The target is adenosylmethionine decarboxylase from an archaeon, possibly a single domain of it, and the binder is an antibody Fv.

Target sequence: MNGQHFILDAVCGTEERAKLDDEKLMQKVLSELPDVIKMNKLAAPFIVRGAEHNPGLTGVAIIETSNIVLHTFTETGKFSLDIFSVRQIDEEKVLEYMREKFNFKILRRNMFERL

Starting design, heavy chain then light chain: VH: EVQLQESGPSLVKPSQTLSLTCSVTGDFFTADLDSWIRKFPGNKLEYMGYILDEDVINYHPSLKSRISITRDTSKNQYYLQLNSVTTEDTATYYCARGFLEYWGQGTSVTVSS VL: DIVLTQSPATLSVTPGDSVSLSCRASQSVYKELHWYQQKSHESPRLLIKYTTQSLSGIPSRFSGSGSGTDFTLSINSVETEDFGMYFCQQDDSESSTFGGGTKLEIK

Every structure and binding verdict here is computed; none has been measured. Residues are numbered sequentially along each chain.

Does heavy-chain p.Phe99His + light-chain p.Ser93Val improve or spoil predicted binding? Heavy-chain Phe99, in CDR-H3, packs against Asn103, Phe104 and Lys105 on a target strand. Light-chain Ser93, in CDR-L3, makes a hydrogen bond to target Lys105 through its own backbone.

The pair is predicted to spoil it badly, so the starting design remains the best design so far. The mutant has no pose reliable enough to read new contacts from. Histidine is smaller and more polar than phenylalanine, which may suit this packing site poorly, but the two swaps can't be separated.

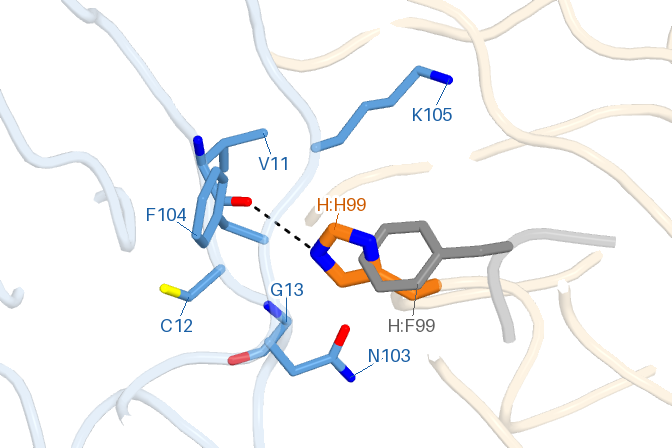
Heavy-chain p.Phe99His, with the old side chain in gray, the new one in orange and target residues including Asn103, Phe104 and Lys105 in blue. Each close-up shows one of several predicted models, with close polar atoms joined by dashes; some don't hold up in repeat predictions, and the text doesn't count them.

Assess whether heavy-chain p.Phe99Leu + light-chain p.Tyr50Lys damages predicted binding. Phe99 has the same three strand neighbors as before. Light-chain Tyr50, in CDR-L2, packs on target Arg99, a helix residue, and hydrogen-bonds to it.

It does; binding is expected to suffer, and the best design so far stands. Again the model offers no dependable placement for either new side chain. One plausible problem is charge, since the new lysine would sit in a place that had faced a positive arginine. Leucine also gives up the aromatic ring, and the result doesn't say which swap matters more.

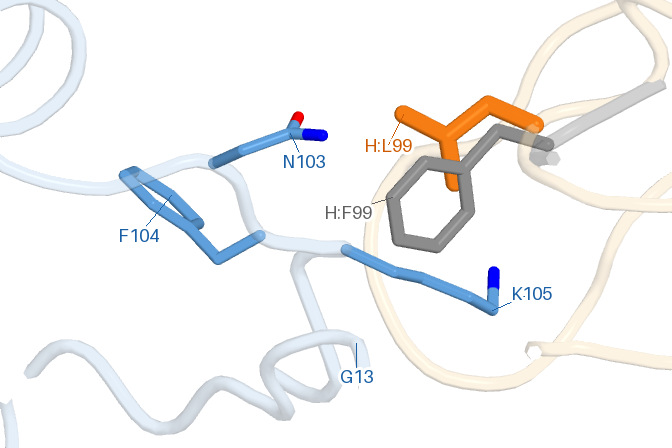
Heavy-chain p.Phe99Leu, laid onto the earlier design's pose, near target Asn103, Phe104 and Lys105.

Estimate whether heavy-chain p.Phe99Gly + light-chain p.Ser93Tyr improves, impairs or maintains binding. The first swap removes the whole side chain that packs on Asn103, Phe104 and Lys105. The second puts a bulky ring where a small serine sits, at the position whose backbone bonds to Lys105.

It likely impairs binding, and by a large margin, so nothing is carried forward. The new contacts can't be read with confidence. Glycine has no side chain to pack with, which probably contributes, though the tyrosine arrives at the same time and may share the blame.

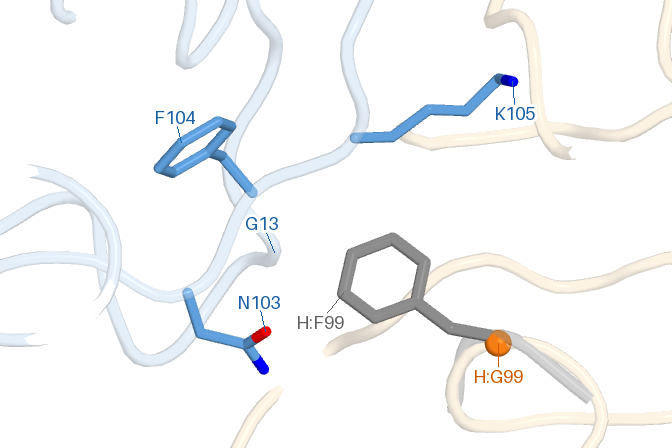
Heavy-chain p.Phe99Gly, laid onto the earlier design's pose, with target Gly13, Asn103, Phe104 and Lys105.

How would you classify light-chain p.Ser96Gly: enhancing, neutral or detrimental to predicted affinity? Ser96 lies in CDR-L3 and has only a marginal contact with target Lys105.

Detrimental, by prediction, and the best design so far is unchanged. Gly96 keeps no lasting contact with the target, while heavy-chain Phe29 gains packing on target Thr14. So little is lost at the interface, and something is gained, that the contacts don't explain the result.

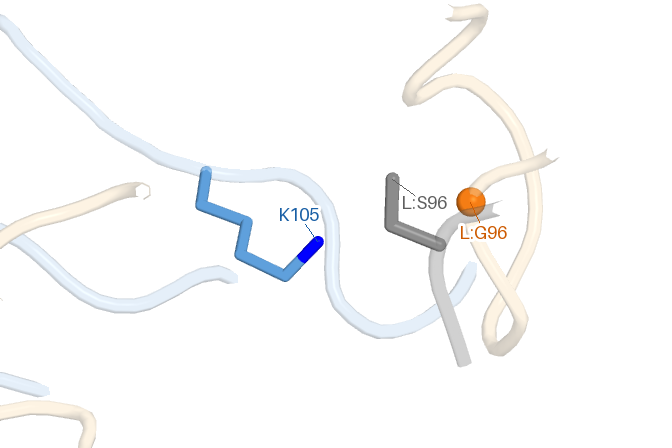
Light-chain p.Ser96Gly beside target Lys105.

Tell me plainly whether heavy-chain p.Tyr50Phe + light-chain p.Tyr30Phe helps or harms predicted binding. Heavy-chain Tyr50, in CDR-H2, packs on target Lys105. Light-chain Tyr30, in CDR-L1, packs on Glu92 and Leu95 of a target helix, and its side chain hydrogen-bonds to the backbone of Glu92.

It helps, according to the model, and this mutant becomes the best design so far. Both phenylalanines keep their predecessors' packing, though the bond to Glu92 goes. Elsewhere, heavy-chain Phe29 now packs on target Thr14 and Glu15, and light-chain Lys31 forms a salt bridge with target Glu96. That new pairing of opposite charges may be part of the gain, but neither swap can claim the credit alone.

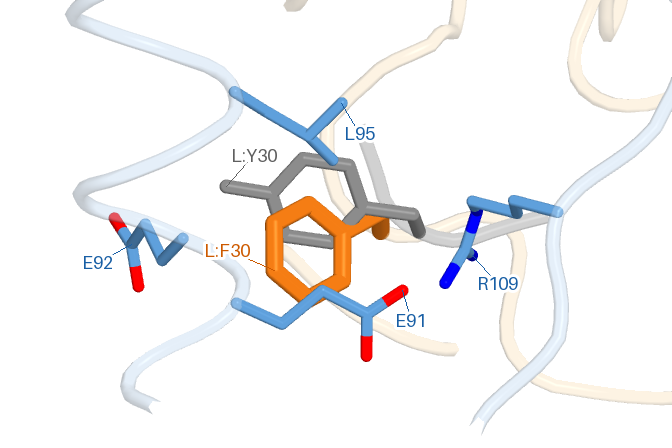
Light-chain p.Tyr30Phe near target Glu91, Glu92, Leu95 and Arg109.

Does heavy-chain p.Phe99Val, on its own, tend to improve or spoil predicted binding? Phe99 still packs on target Asn103, Phe104 and Lys105.

It tends to spoil it, and the best design so far holds its place. Val99 makes no lasting contact with the target. Heavy-chain Phe29 also loses its packing on Glu15, and heavy-chain Ala31 loses a backbone hydrogen bond to Thr14. Valine is probably too small to replace the ring, and here no second swap clouds the comparison.

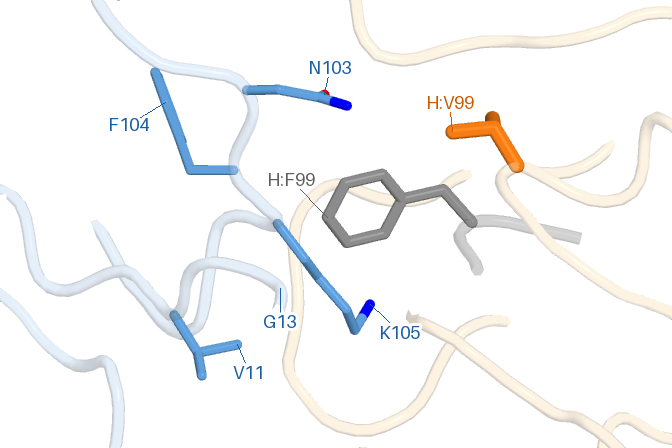
Heavy-chain p.Phe99Val with target Val11, Gly13, Asn103, Phe104 and Lys105.

Assess whether light-chain p.Asp91Ser damages predicted binding. Asp91, in CDR-L3, packs on target Lys105 and forms a salt bridge with it.

It does; the mutant is predicted to bind less well and is set aside. Ser91 only grazes target Ile106, and the neighboring Ser93 loses its backbone bond to Lys105. Heavy-chain Leu33 does begin to pack on that lysine. The likely reason for the loss is that serine carries no negative charge to pair with Lys105.

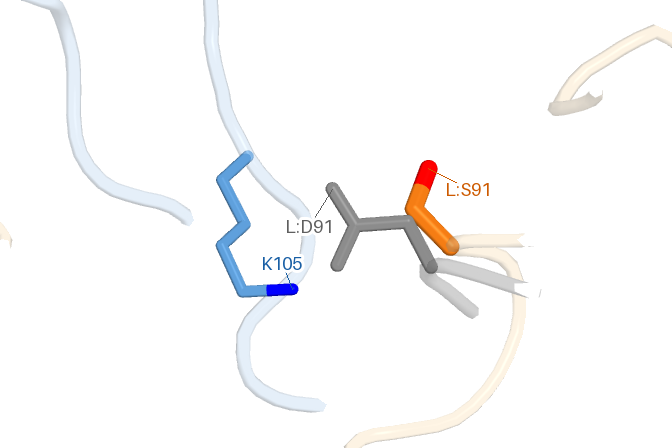
Light-chain p.Asp91Ser beside target Lys105.

Estimate whether heavy-chain p.Leu52Gln + light-chain p.Glu94Thr improves, impairs or maintains binding. In the best design so far, heavy-chain Leu52, in CDR-H2, lightly touches a group of target residues that includes Val11, Cys12 and Thr14. Light-chain Glu94, in CDR-L3, packs on target Leu107.

It likely impairs binding, so both residues stay as they were. Gln52 actually looks better connected, packing on Val11 and hydrogen-bonding through its side chain to the backbone of Cys12. Thr94, however, hardly reaches Leu107, and light-chain Ser93 loses its bond to Lys105. Threonine's smaller size may cost packing, but the swaps aren't tested apart.

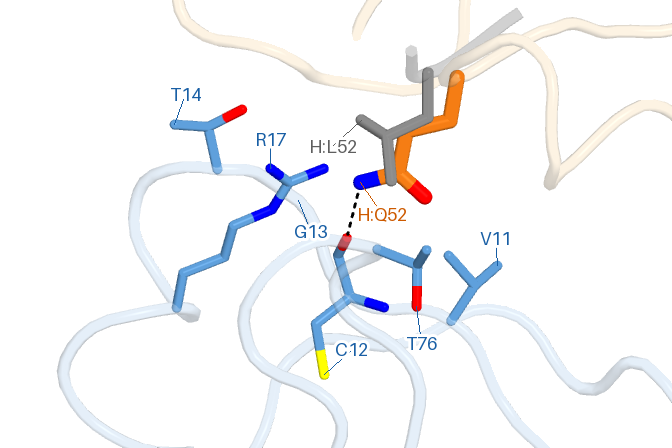
Heavy-chain p.Leu52Gln among target Val11, Cys12, Gly13, Thr14, Arg17 and Thr76.

Would you call light-chain p.Ser28Asn + light-chain p.Lys31Leu enhancing, neutral or detrimental to predicted affinity? Both positions are in CDR-L1. Ser28 has a faint contact with target Arg109, and Lys31 holds the salt bridge with helix residue Glu96.

Detrimental, on the model's reading, and the best design so far is kept. Asn28 has no lasting target contact. Leu31 still packs on Glu96 but can't pair with its charge, which is the likeliest weakness. Several other contacts shift too, including the loss of light-chain Glu94's packing on Leu107, so the cause remains uncertain.

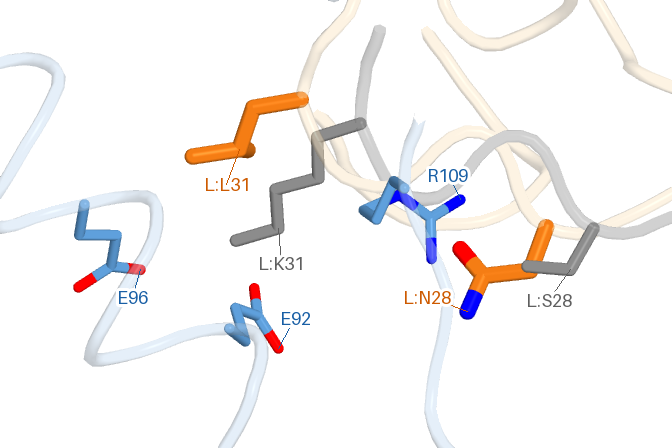
Light-chain p.Lys31Leu and p.Ser28Asn near target Glu92, Glu96 and Arg109.

Tell me plainly whether light-chain p.Phe30Pro helps or harms predicted binding. Phe30, in CDR-L1, packs on target Glu92 and Leu95.

It harms it, by prediction, and Phe30 stays. Pro30 packs on Leu95 and Arg109 instead, giving up Glu92. The salt bridge between light-chain Lys31 and target Glu96 disappears as well, along with heavy-chain contacts to Thr14 and Glu15. Proline is smaller than phenylalanine and not aromatic, so it is probably a poor stand-in at this helix.

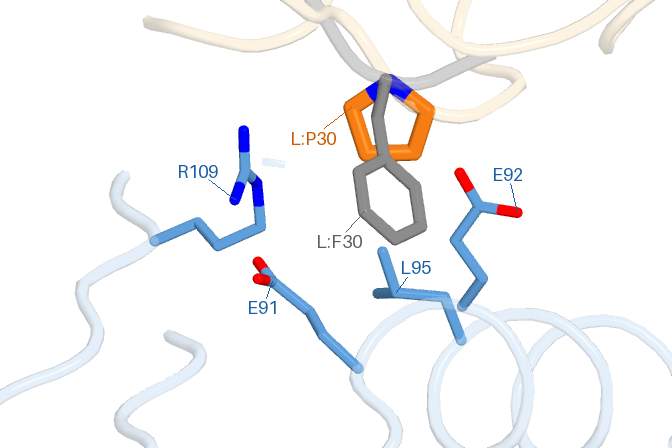
Light-chain p.Phe30Pro with target Glu91, Glu92, Leu95 and Arg109.

Does heavy-chain p.Phe50Trp + heavy-chain p.Leu52Ser improve or spoil predicted binding? Both swaps fall in CDR-H2. Phe50 packs on target Lys105, while Leu52 lightly touches the region around Val11 to Thr14.

It tends to spoil it, and the best design so far goes on unchanged. Trp50 spreads its packing over Val11, Lys105 and Leu107, but Ser52 has no lasting contact. Heavy-chain Phe29 also lets go of Thr14 and Glu15. Serine is small and polar, perhaps too much so to replace leucine here, though the tryptophan could equally be at fault.

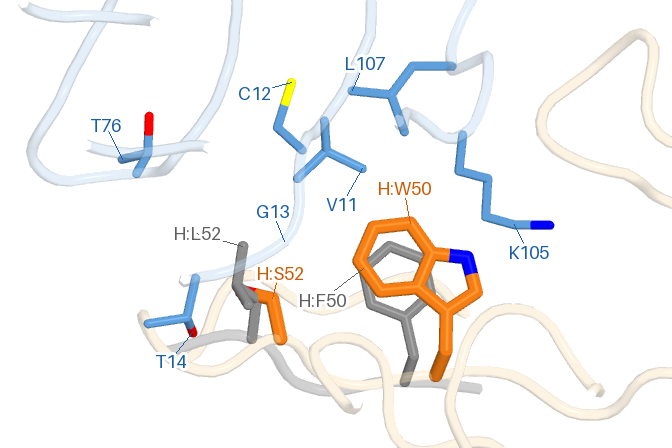
Heavy-chain p.Phe50Trp and p.Leu52Ser among target residues including Val11, Thr14, Lys105 and Leu107.

Assess whether light-chain p.Glu32Phe damages predicted binding. Glu32, in CDR-L1, forms a salt bridge with target Arg99 and packs on Ile106.

It does, and severely: the predicted loss is large, and Glu32 is retained. Phe32 packs on Leu95, Arg99 and Ile106, so it touches more of the target than glutamate did. What it can't supply is a negative charge for Arg99, and that is the probable reason for the drop.

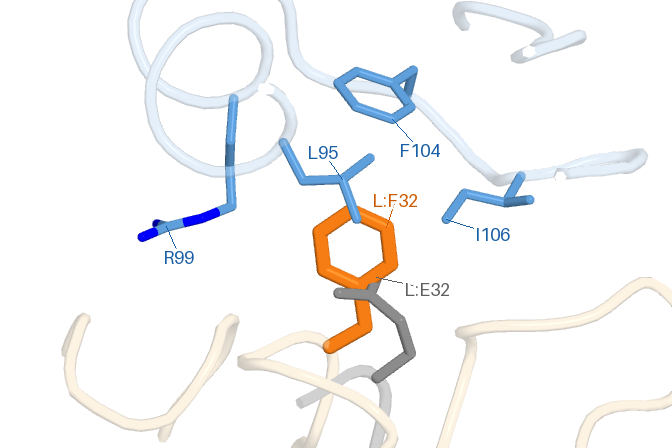
Light-chain p.Glu32Phe near target Leu95, Arg99, Phe104 and Ile106.

Estimate whether light-chain p.Val29Leu + light-chain p.Asp91Tyr improves, impairs or maintains binding. Val29, in CDR-L1, has a slight contact with target Arg109. Asp91, in CDR-L3, packs on Lys105 and pairs with its charge.

It likely impairs binding, and heavily, so neither swap is kept. Tyr91 still packs on Lys105 but no longer forms the salt bridge. Leu29 has no lasting contact, and light-chain Glu94 stops packing on Leu107. The missing charge at position 91 is the likeliest reason, although Val29 changes at the same time.

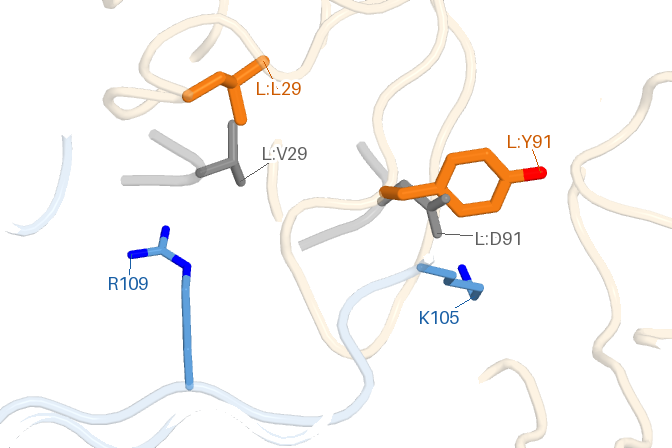
Light-chain p.Asp91Tyr and p.Val29Leu beside target Lys105 and Arg109.

How would you classify light-chain p.Asp92Leu: enhancing, neutral or detrimental to predicted affinity? Asp92, next along CDR-L3, packs on target Arg109 and forms a salt bridge with it.

Enhancing, by prediction, and this mutant is the new best design so far. Leu92 gives up the salt bridge yet still packs on Arg109, perhaps through the nonpolar part of that long side chain. Heavy-chain contacts rearrange: Leu33 packs on Lys105, Phe50 adds Leu107 and Asp53 pairs with Lys78, while Ala31 and Asp32 lose bonds to Thr14.

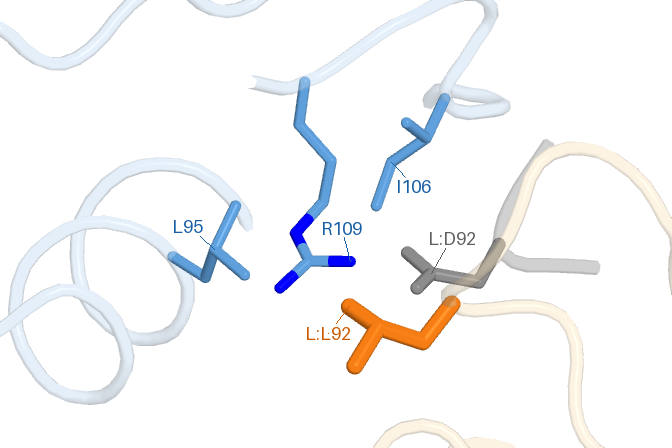
Light-chain p.Asp92Leu with target Leu95, Ile106 and Arg109.

Tell me plainly whether heavy-chain p.Phe50Tyr + heavy-chain p.Val56Thr helps or harms predicted binding. Both residues are in CDR-H2. Phe50 packs on target Lys105 and Leu107, and Val56 packs on Leu107.

It helps, the model says, and the pair is carried forward as the best design so far. Tyr50, which restores the starting residue, keeps the packing on Lys105 and Leu107. Thr56 still packs on Leu107 and adds a hydrogen bond to Lys78. That polar contact, which valine can't make with its side chain, may explain the gain, but the swaps come as a pair.

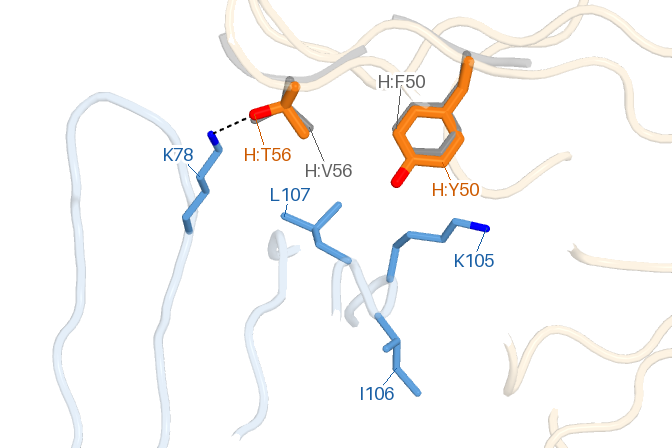
Heavy-chain p.Phe50Tyr and p.Val56Thr near target Lys78, Lys105, Ile106 and Leu107.

Does heavy-chain p.Phe99Met + light-chain p.Phe30Tyr improve or spoil predicted binding? Phe99 now packs on target Gly13 as well as Asn103, Phe104 and Lys105. Light-chain Phe30 packs on Glu91, Glu92 and Leu95.

It tends to spoil it, and the best design so far stays in place. Met99 keeps everything but Gly13. Tyr30 keeps its packing and gains a hydrogen bond to Glu91, and heavy-chain Asp32 no longer packs on Thr14. Methionine's lack of an aromatic ring may matter, but the pairing leaves that open.

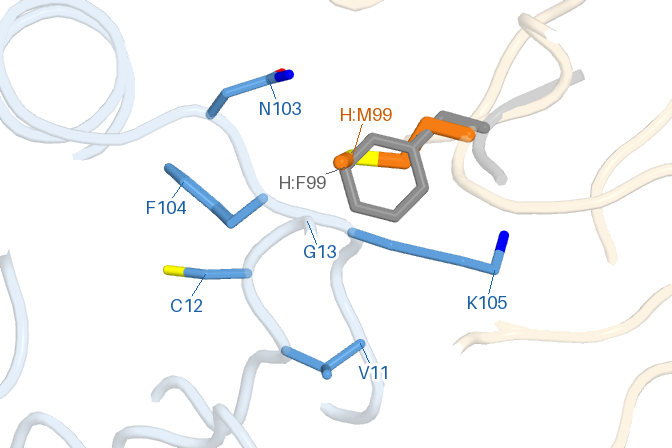
Heavy-chain p.Phe99Met among target Val11, Cys12, Gly13, Asn103, Phe104 and Lys105.

Assess whether heavy-chain p.Tyr50Leu + light-chain p.Tyr50Thr damages predicted binding. These are two different residues sharing a number. The heavy-chain tyrosine packs on target Lys105 and Leu107. The light-chain one packs on and hydrogen-bonds to Arg99, and its side chain also bonds to the backbone of Phe104.

It does; binding is expected to weaken, and both tyrosines stay. Heavy-chain Leu50 keeps Lys105 but loses Leu107, and light-chain Thr50 has no lasting contact at all. Threonine is probably too small to do the light-chain tyrosine's work, though the heavy-chain swap may add to the loss.

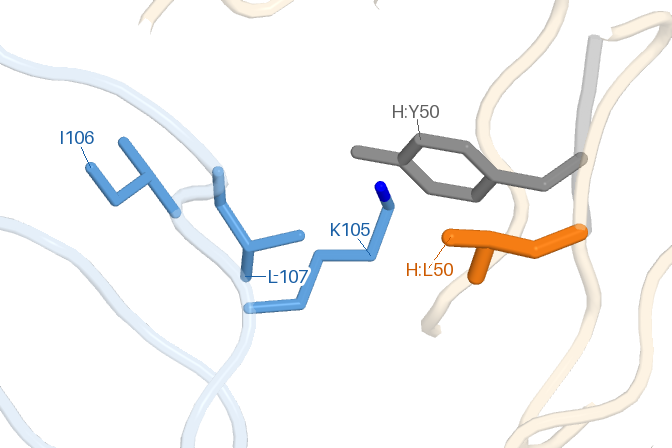
Heavy-chain p.Tyr50Leu with target Lys105, Ile106 and Leu107.

Estimate whether heavy-chain p.Thr56Asp improves, impairs or maintains binding. Thr56, in CDR-H2, hydrogen-bonds to target Lys78 and packs on Leu107.

It likely maintains it, with no clear difference either way, so Thr56 stays. Asp56 forms salt bridges with Lys78 and Arg108 but no longer packs on Leu107, and heavy-chain Asp32 loses its packing on Thr14. The new charge pairs may roughly offset the lost packing.

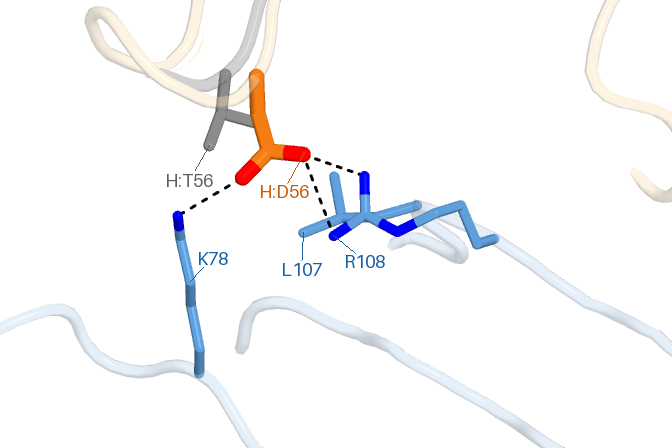
Heavy-chain p.Thr56Asp near target Lys78, Leu107 and Arg108.

The overall best is therefore the mutant that brought in heavy-chain Tyr50 and Thr56. It differs from the starting design by heavy-chain p.Val56Thr + light-chain p.Tyr30Phe + light-chain p.Asp92Leu, and its predicted binding is far better.

Final design, heavy chain then light chain: VH: EVQLQESGPSLVKPSQTLSLTCSVTGDFFTADLDSWIRKFPGNKLEYMGYILDEDTINYHPSLKSRISITRDTSKNQYYLQLNSVTTEDTATYYCARGFLEYWGQGTSVTVSS VL: DIVLTQSPATLSVTPGDSVSLSCRASQSVFKELHWYQQKSHESPRLLIKYTTQSLSGIPSRFSGSGSGTDFTLSINSVETEDFGMYFCQQDLSESSTFGGGTKLEIK

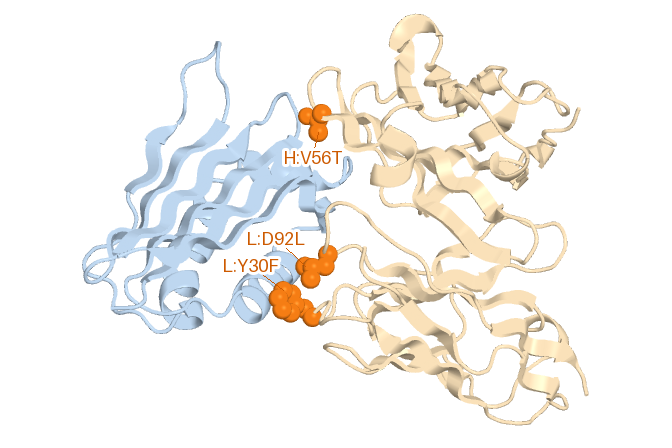
The whole final complex, with the target in pale blue, the binder in pale orange and the side chains that differ from the start as orange spheres.

What does this target want from a binder? The predictions favor a large aromatic side chain at heavy-chain 99, against the strand at Asn103 to Lys105. Every replacement there does worse, and valine does so alone; histidine, leucine, glycine and methionine were each tested alongside another swap.

They also favor negative charge at two light-chain positions: Glu32 facing Arg99, and Asp91 facing Lys105. Extra packing doesn't make up for losing the charge at 32. But charge isn't a rule for the whole site, because at light-chain 92 leucine is predicted to beat aspartate against Arg109.

Light-chain 30 suits an aromatic residue against the helix at Glu92 and Leu95, and proline is best avoided. Phenylalanine is in the best design, but no mutant compares it with tyrosine alone. At heavy-chain 50, tyrosine and phenylalanine both appear in improved designs, while tryptophan and leucine appear only in weaker pairs. Heavy-chain 56 accepts threonine or aspartate about equally, near Lys78.

Other advice is more tentative, since it rests on paired swaps: keep light-chain Tyr50 by Arg99, light-chain Lys31 by Glu96 and heavy-chain Leu52 near Val11. Light-chain Ser96 is also better left alone, for reasons the contacts don't show.